# Substitutions in a nanobody against an ArsR/SmtB family transcription factor

The target was a bacterial ArsR/SmtB family transcription factor.

Target sequence: MSHAPALTDREMTAIGKALADPRRFRMLREIAVAGTLCCQEMRATHPVSAATISHHMKELEAAGLVEIVRQGKFALLRFRQDTMQRYLGQLTGAFGAPLESCDD

Starting nanobody, numbered sequentially along the chain: QVQLQESGGGVVGPGGSLRLACAFSGRISSIVLMAWFRQTPGEERDFVAAILLETGRTSYGDFVEGRFTITRDNAKNTVNLQMNFLKPEDTADYYCAAIDASPGRPVIFYWGQGTQVTVSS

Predicted structure:
Amino acid sequence: MSHAPALTDREMTAIGKALADPRRFRMLREIAVAGTLCCQEMRATHPVSAATISHHMKELEAAGLVEIVRQGKFALLRFRQDTMQRYLGQLTGAFGAPLESCDD
Amino acid sequence: QVQLQESGGGVVGPGGSLRLACAFSGRISSIVLMAWFRQTPGEERDFVAAILLETGRTSYGDFVEGRFTITRDNAKNTVNLQMNFLKPEDTADYYCAAIDASPGRPVIFYWGQGTQVTVSS
Repeated sequence: MSHAPALTDREMTAIGKALADPRRFRMLREIAVAGTLCCQEMRATHPVSAATISHHMKELEAAGLVEIVRQGKFALLRFRQDTMQRYLGQLTGAFGAPLESCDD
Repeated sequence: QVQLQESGGGVVGPGGSLRLACAFSGRISSIVLMAWFRQTPGEERDFVAAILLETGRTSYGDFVEGRFTITRDNAKNTVNLQMNFLKPEDTADYYCAAIDASPGRPVIFYWGQGTQVTVSS
């Protein structure tokens, strides 16, 4: 049973587009595992410019997958698990049959 | 609510050292990160250092250049900023911050009152 409104076609498309870049996907996975990261930690694990990291974070934010909280040059990245769960649920409903419960 | 109390500011000569401390208490279970910022008159607050409370991982502003070290004393709920090789440009009010990033709620910054660091010849 769903407790949240369905994502629109535009929102579904935006999330799909945000996930399509391999580096951005890896960055998102790191944020998801940590729950919350500061942006300095992202720069330590990815050999790309700060501007490139900023671009990817803005793409994830625009898709609703990450929240960015800024204080001057400091940025905190928080994973939006709620958005991801809605996206995955909607994909399952559109394209997948549910698996049987365990023990079948 | 989170309560923050800074201490350890003062006056020191160039090349000197100071150790700032920030005691935090209250509803601290949702605090994910402790940080230090600094501010000079007419400027915005500038990031100095941060420590993630769960992992102990640290981050520093570029101007720190290895001169400062943030640490946490888990038993006392304090974070410390060891400042070495101080320069006149480090003169500022230093603020402790606690960041509440509880899921499903806005991120909240709690600020202390600040402690003045003056580096003068």

Every structure and binding outcome here was predicted by computer, and none was measured.

Candidate 1. With leucine in place of Ile99 in CDR3, the binder was predicted to grip the target about as tightly as its parent, the starting design. Isoleucine had only grazed the target's Leu76, whereas leucine rested against it. This exchange of similar hydrophobic side chains apparently added too little to matter, and Ile99 stayed.

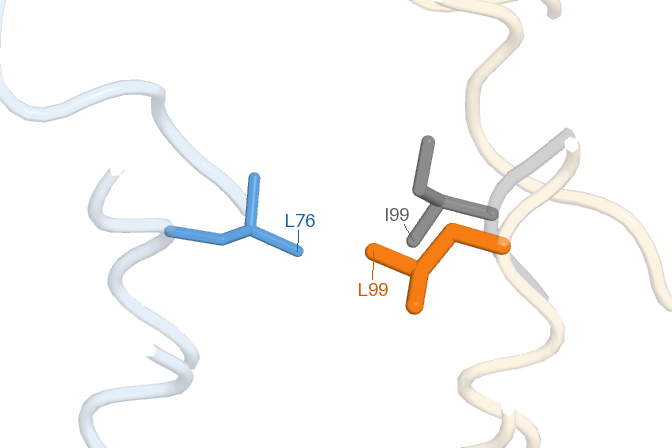
Leucine in place of Ile99 near Leu76, with the old side chain gray, the new one orange and target residues blue. Only one of the repeated predictions is pictured each time, with dashes for its possible hydrogen bonds; the text goes by what most predictions agree on, which may be fewer bonds.

Candidate 2. Swapped into the parent, aspartate in place of Ser102 in CDR3 did not alter predicted binding. Both residues made a backbone hydrogen bond to the target's Arg78. An acid might have paired with that arginine, but no salt bridge appeared, and serine was retained.

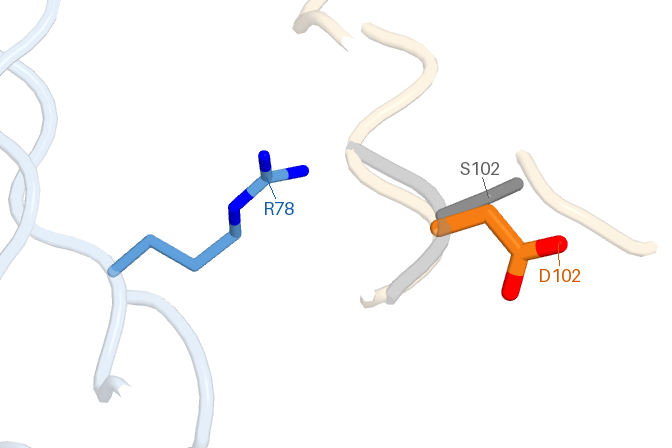
Aspartate in place of Ser102, with target Arg78.

Candidate 3. With phenylalanine in place of Val107 in CDR3, the modelled complex held together as before. Valine had lain against the target's Val69 and Arg78, and the ring extended this contact to Glu67, Ile68 and Leu76. The binder's Ile99 also settled against target Phe74 and Leu76. Broader contact brought no evident benefit, so the parent stood.

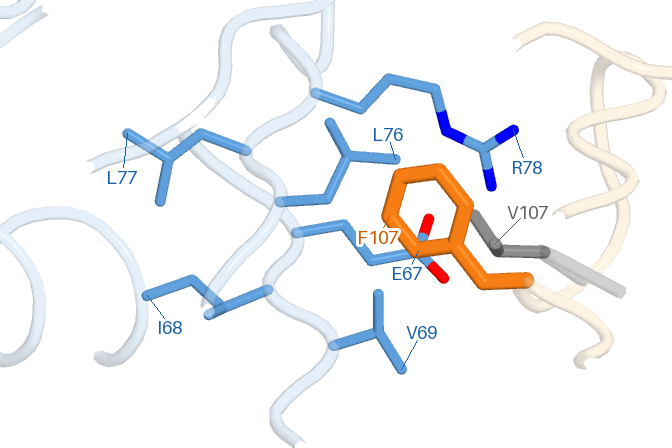
Phenylalanine in place of Val107, with target Glu67, Ile68, Val69, Leu76 and Arg78.

Candidate 4. Once isoleucine stood in place of Pro103 in CDR3, the predicted grip matched the parent's. Each residue only brushed the target's Arg78, probably leaving a larger hydrophobic side chain little surface to cover. Proline stayed.

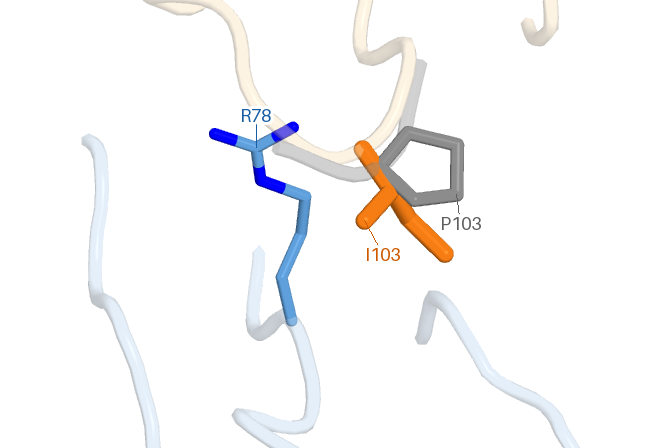
Isoleucine in place of Pro103, with target Arg78.

Candidate 5. Introducing tryptophan in place of Phe109 in CDR3 made no difference to computed binding. The larger ring kept the contacts with target Gln71 and Phe74 and added Val69. Elsewhere, the binder's Ile99 met target Phe74 and Leu76, and its Ala101 met Arg78, but its Arg105 lost a backbone hydrogen bond to Arg78. Gains and losses may have cancelled, and the parent was kept.

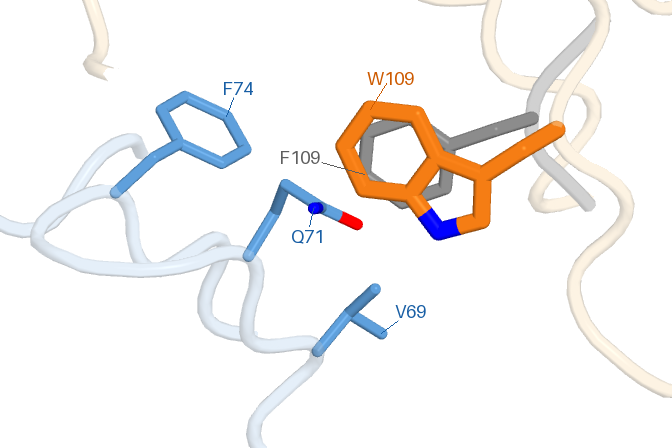
Tryptophan in place of Phe109, with target Val69, Gln71 and Phe74.

Candidate 6. With glutamate in place of Leu52 in CDR2, the complex was predicted to be about as stable as before. Leucine had scarcely reached the target's Glu41, and glutamate now put a negative charge close to that acid. The binder's Ile99 also gained contact with target Phe74. Like charges normally repel, and the contacts do not make clear why no penalty showed. The substitution was set aside.

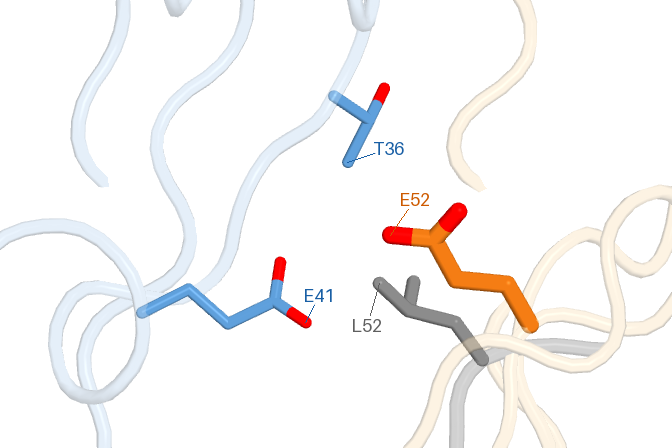
Glutamate in place of Leu52, with target Thr36 and Glu41.

Candidate 7. Given lysine in place of Arg57 in CDR2, the binder was expected to hold the target about as tightly as the parent. Arginine had formed a salt bridge with the target's Glu41, which lysine only grazed, and the binder's Leu33 drew back from target Phe74. The bridge from position 57 therefore seemed to contribute little, although the parent kept its arginine.

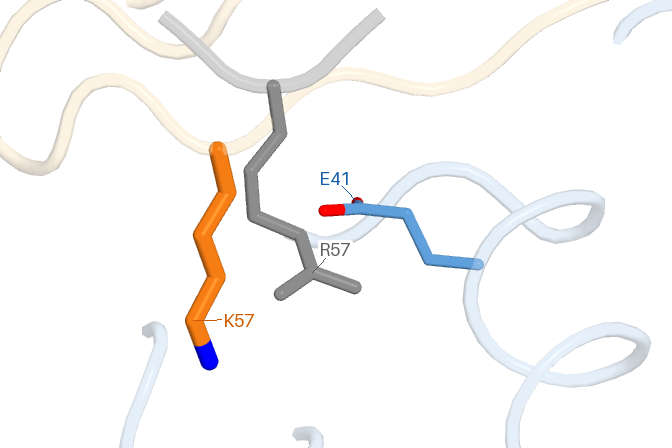
Lysine in place of Arg57, with target Glu41.

Candidate 8. Placing histidine in place of Arg57 left predicted binding unchanged. Instead of a salt bridge, the ring lay against the target's Glu41 and hydrogen-bonded to it. Together with the lysine result, this suggested that position 57 was indifferent to exactly how it met the acid. Arg57 remained.

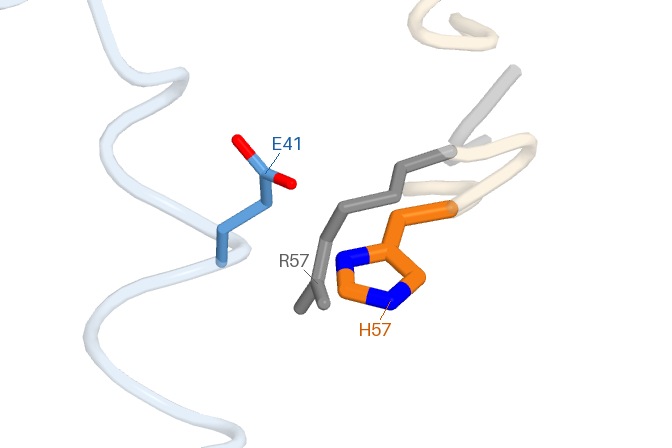
Histidine in place of Arg57, with target Glu41.

Candidate 9. Owing to asparagine in place of Leu52, the modelled complex strengthened. Like leucine, asparagine made only glancing contact with the target's Glu41. The differences lay elsewhere: the binder's Ile99 met target Phe74 and its Ala101 met target Thr36, while its Leu33 eased away from Phe74. The loops may have seated better, but the local contacts do not explain the gain. This candidate became the parent.

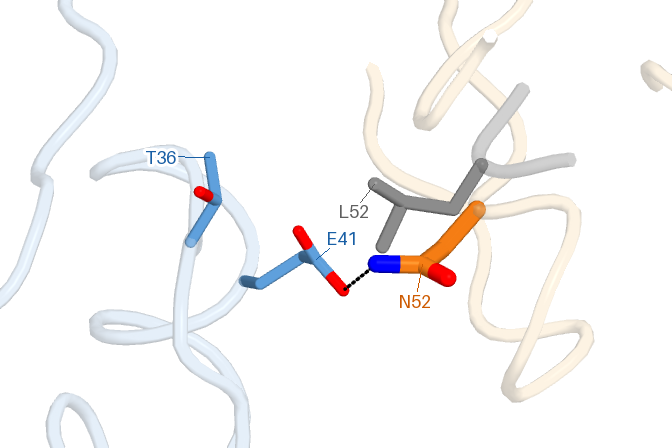
Asparagine in place of Leu52, with target Thr36 and Glu41.

Candidate 10. With arginine in place of Asn52, the binder was predicted to grip more tightly than the new parent. Where asparagine had hardly reached the target's Glu41, arginine formed a salt bridge with it and also hydrogen-bonded to the backbone of target Thr36. A long side chain ending in a charged group with several hydrogen-bond donors can serve both partners at once, which likely explained the gain. Arg52 was carried forward.

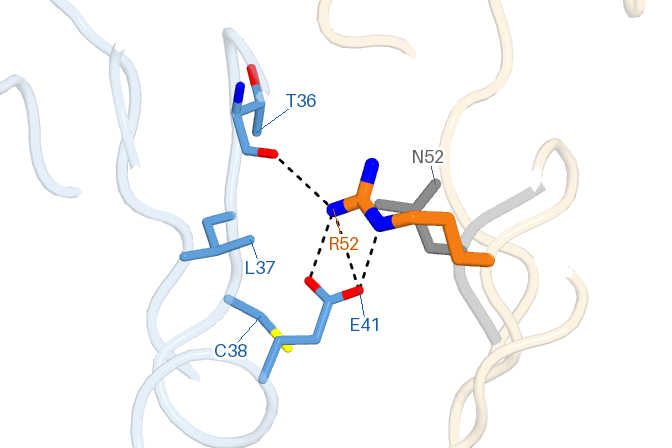
Arginine in place of Asn52, with target Thr36, Leu37, Cys38 and Glu41.

Candidate 11. Swapped into that parent, phenylalanine in place of Leu33 in CDR1 boosted predicted binding. Leucine had only skimmed the target's Cys38, Glu41, Phe74 and Leu76, whereas the ring sat firmly against Cys38, Glu41 and Leu76. The binder's Ala101 also gained a backbone hydrogen bond to target Thr36. The broad aromatic side chain probably filled space that leucine had left open, and it joined Arg52 in the parent.

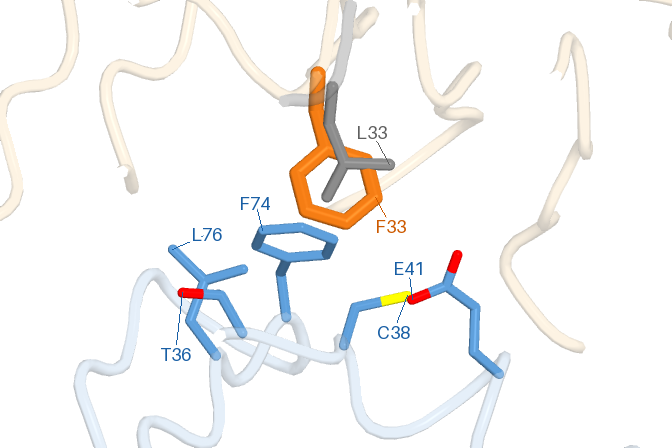
Phenylalanine in place of Leu33, with target Thr36, Cys38, Glu41, Phe74 and Leu76.

Candidate 12. Owing to histidine in place of Arg52, the computed complex weakened. The salt bridge to the target's Glu41 and the hydrogen bond to its Thr36 backbone both vanished, leaving only a faint touch on Glu41. Histidine is shorter and usually uncharged, so it presumably could not span these partners. Arg52 stayed.

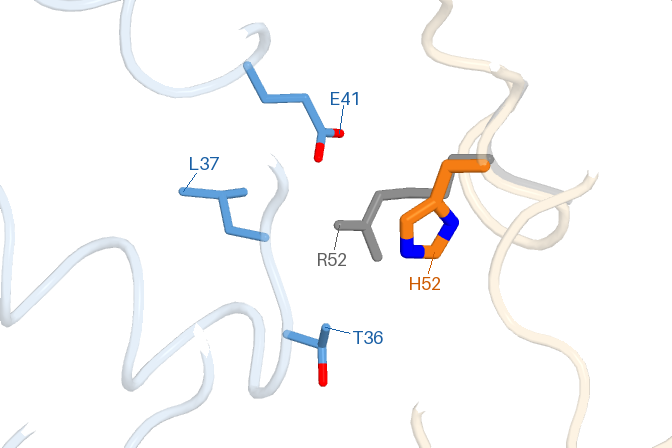
Histidine in place of Arg52, with target Thr36, Leu37 and Glu41.

Candidate 13. Once phenylalanine stood in place of Arg52, the predicted grip was far looser than the parent's. The ring lay against target Thr36 and Cys38 but could make neither of arginine's polar bonds. The binder's Arg57 took those bonds over, yet its Phe33 shifted from target Cys38 and Glu41 to Phe74, and its Ser59 left target Gln40. The new ring may have crowded Phe33 out of position, compounding the loss of Arg52. The substitution was dropped.

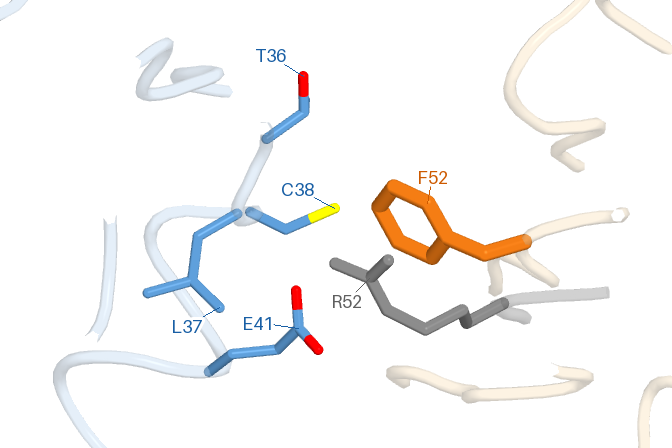
Phenylalanine in place of Arg52, with target Thr36, Leu37, Cys38 and Glu41.

Candidate 14. Introducing threonine in place of Ile28 in CDR1 did not alter predicted binding. Neither residue made lasting contact with the target, which probably accounted for the result. The binder's framework Glu44 picked up contact with target Gly72, to no apparent effect, and Ile28 was retained.

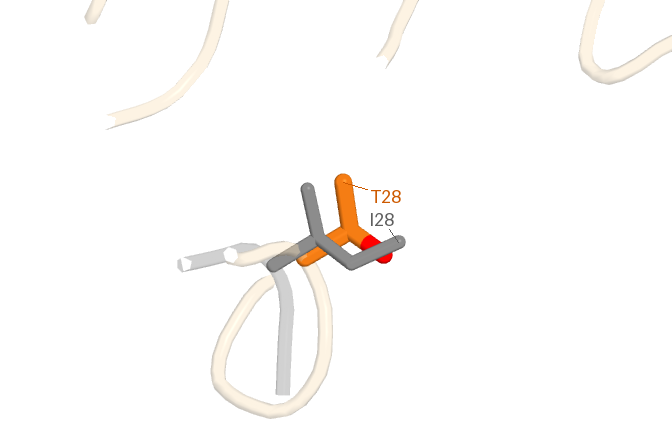
Threonine in place of Ile28, with no target residue near enough to draw.

Candidate 15. With arginine in place of Gly104 in CDR3, the modelled complex remained as stable as before. Glycine had grazed the target's Arg78, and arginine merely grazed Arg78 and Gln81, finding no acidic partner. The binder's Phe109 gained contact with target Leu76. Position 104 appeared to be peripheral, and the parent was unchanged.

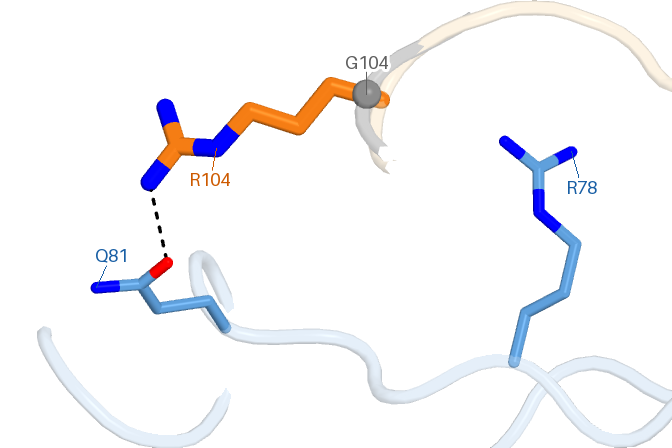
Arginine in place of Gly104, with target Arg78 and Gln81.

Candidate 16. Given glutamine in place of Arg52, the binder was expected to hold the target more loosely than the parent. Glutamine is polar but neutral, and it only brushed target Thr36 and Glu41, making neither of arginine's bonds. The binder's Arg57 bridged to Glu41 and its Ala50 met target Phe74, but these did not compensate. The positive charge seemed more useful at position 52 than at 57, and Arg52 stayed.

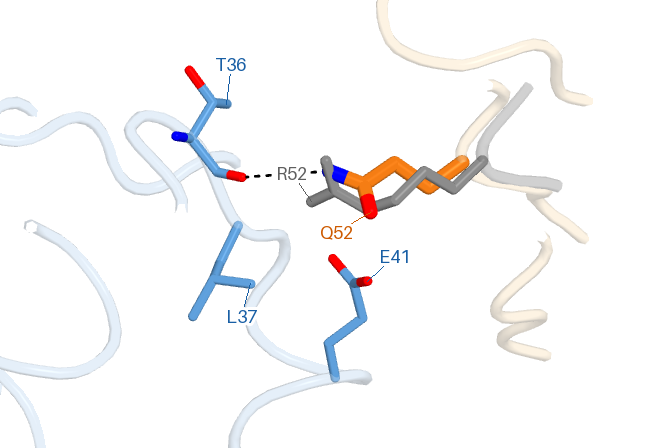
Glutamine in place of Arg52, with target Thr36, Leu37 and Glu41.

Candidate 17. Swapped into the parent, aspartate in place of Phe33 impaired predicted binding. The ring's contacts with target Cys38, Glu41 and Leu76 gave way to light touches on Thr36 and Leu76. The binder's Arg52 lost its salt bridge to Glu41, forming new hydrogen bonds to target Thr36 and the Ala34 backbone. The binder also lost Ser59's contact with Gln40 and Ala101's backbone bond to Thr36, while its Glu44 met Gly72. A small acid probably suited neither the hydrophobic patch nor the nearby Glu41, and Phe33 was kept.

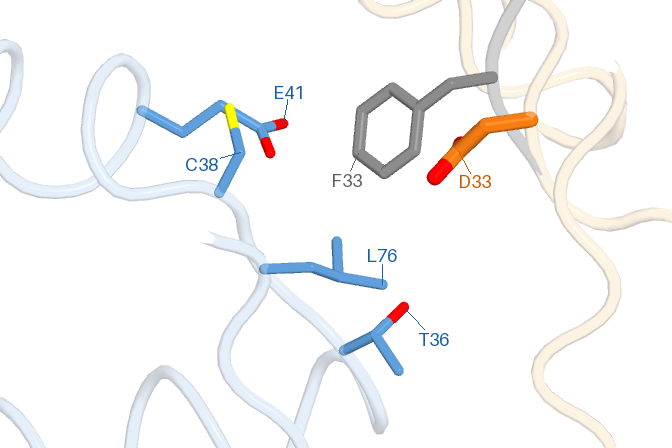
Aspartate in place of Phe33, with target Thr36, Cys38, Glu41 and Leu76.

Candidate 18. With isoleucine in place of Val107, the computed complex held as before. Both side chains rested against target Val69, Leu76 and Arg78, and the binder's Phe109 gained contact with Leu76. As with phenylalanine here, extra bulk seemed to be tolerated but unrewarded. Valine stayed.

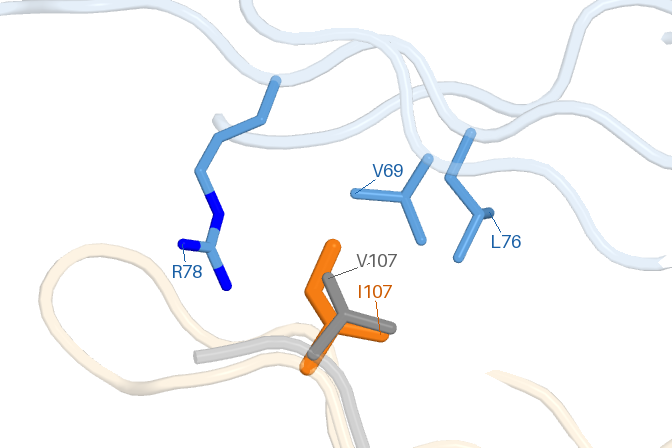
Isoleucine in place of Val107, with target Val69, Leu76 and Arg78.

Candidate 19. Once lysine stood in place of Arg105 in CDR3, the binder was predicted to grip about as tightly as the parent. The backbone hydrogen bond to the target's Arg78 survived, and the binder's Phe109 again met target Leu76. A main-chain bond need not depend on the side chain, which probably made this exchange neutral. It was not adopted.

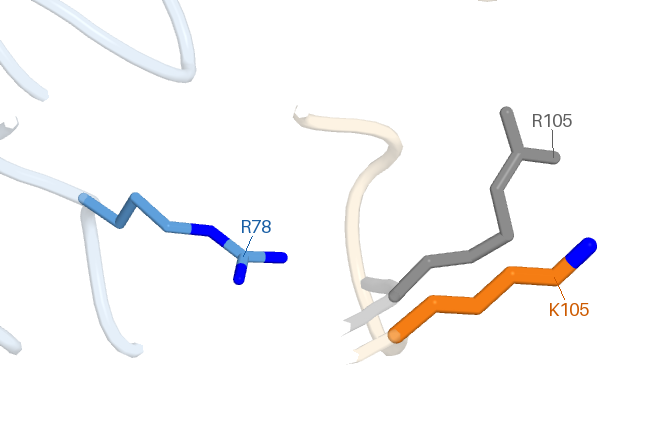
Lysine in place of Arg105, with target Arg78.

The best design overall was candidate 11, with phenylalanine in place of Leu33 and arginine in place of Leu52. It was predicted to bind far better than the starting nanobody, although its modelled interface was only moderately confident.

Final sequence: QVQLQESGGGVVGPGGSLRLACAFSGRISSIVFMAWFRQTPGEERDFVAAIRLETGRTSYGDFVEGRFTITRDNAKNTVNLQMNFLKPEDTADYYCAAIDASPGRPVIFYWGQGTQVTVSS

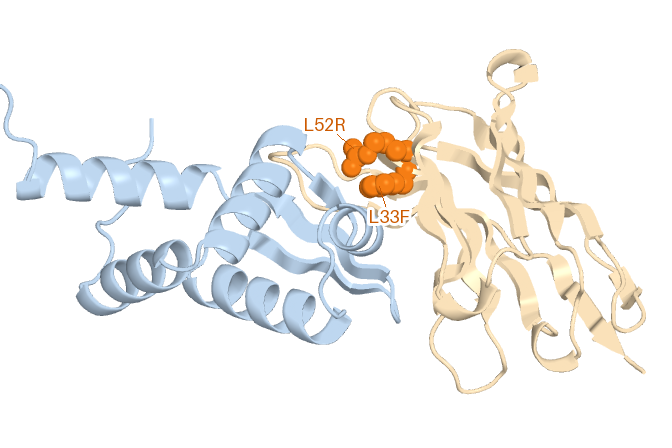
The whole final complex, with the target pale blue, the binder pale orange and the side chains that differ from the start as orange spheres.

Against this target, the predictions favored two neighboring features of the binder. Position 52 did best with arginine, which reached both the target's Glu41 and its Thr36 backbone. Position 33 did best with a large hydrophobic ring against target Cys38, Glu41 and Leu76.

Around them, the binder's Phe37, Phe47, Ile99, Phe109 and Trp111 covered the target's Gln71 and Phe74 between them, and Val107 lay against Val69, Leu76 and Arg78. Backbone hydrogen bonds tied the binder's Ala101 to target Thr36, and its Ser102 and Arg105 to Arg78. The binder's Ser59 met target Gln40, and its Asp62 formed a salt bridge with Arg43. Several of these positions, including the framework aromatics, were never varied, so their importance rested on contacts alone.

The predictions favored keeping moderate hydrophobic side chains at 99 and 107 and an aromatic at 109, with no reward for added bulk at 107 or 109. They were indifferent to the substitutions tried at 28, 57 and 102 to 105. The changes to avoid were an acid at 33 and replacement of Arg52 with histidine, glutamine or, above all, phenylalanine.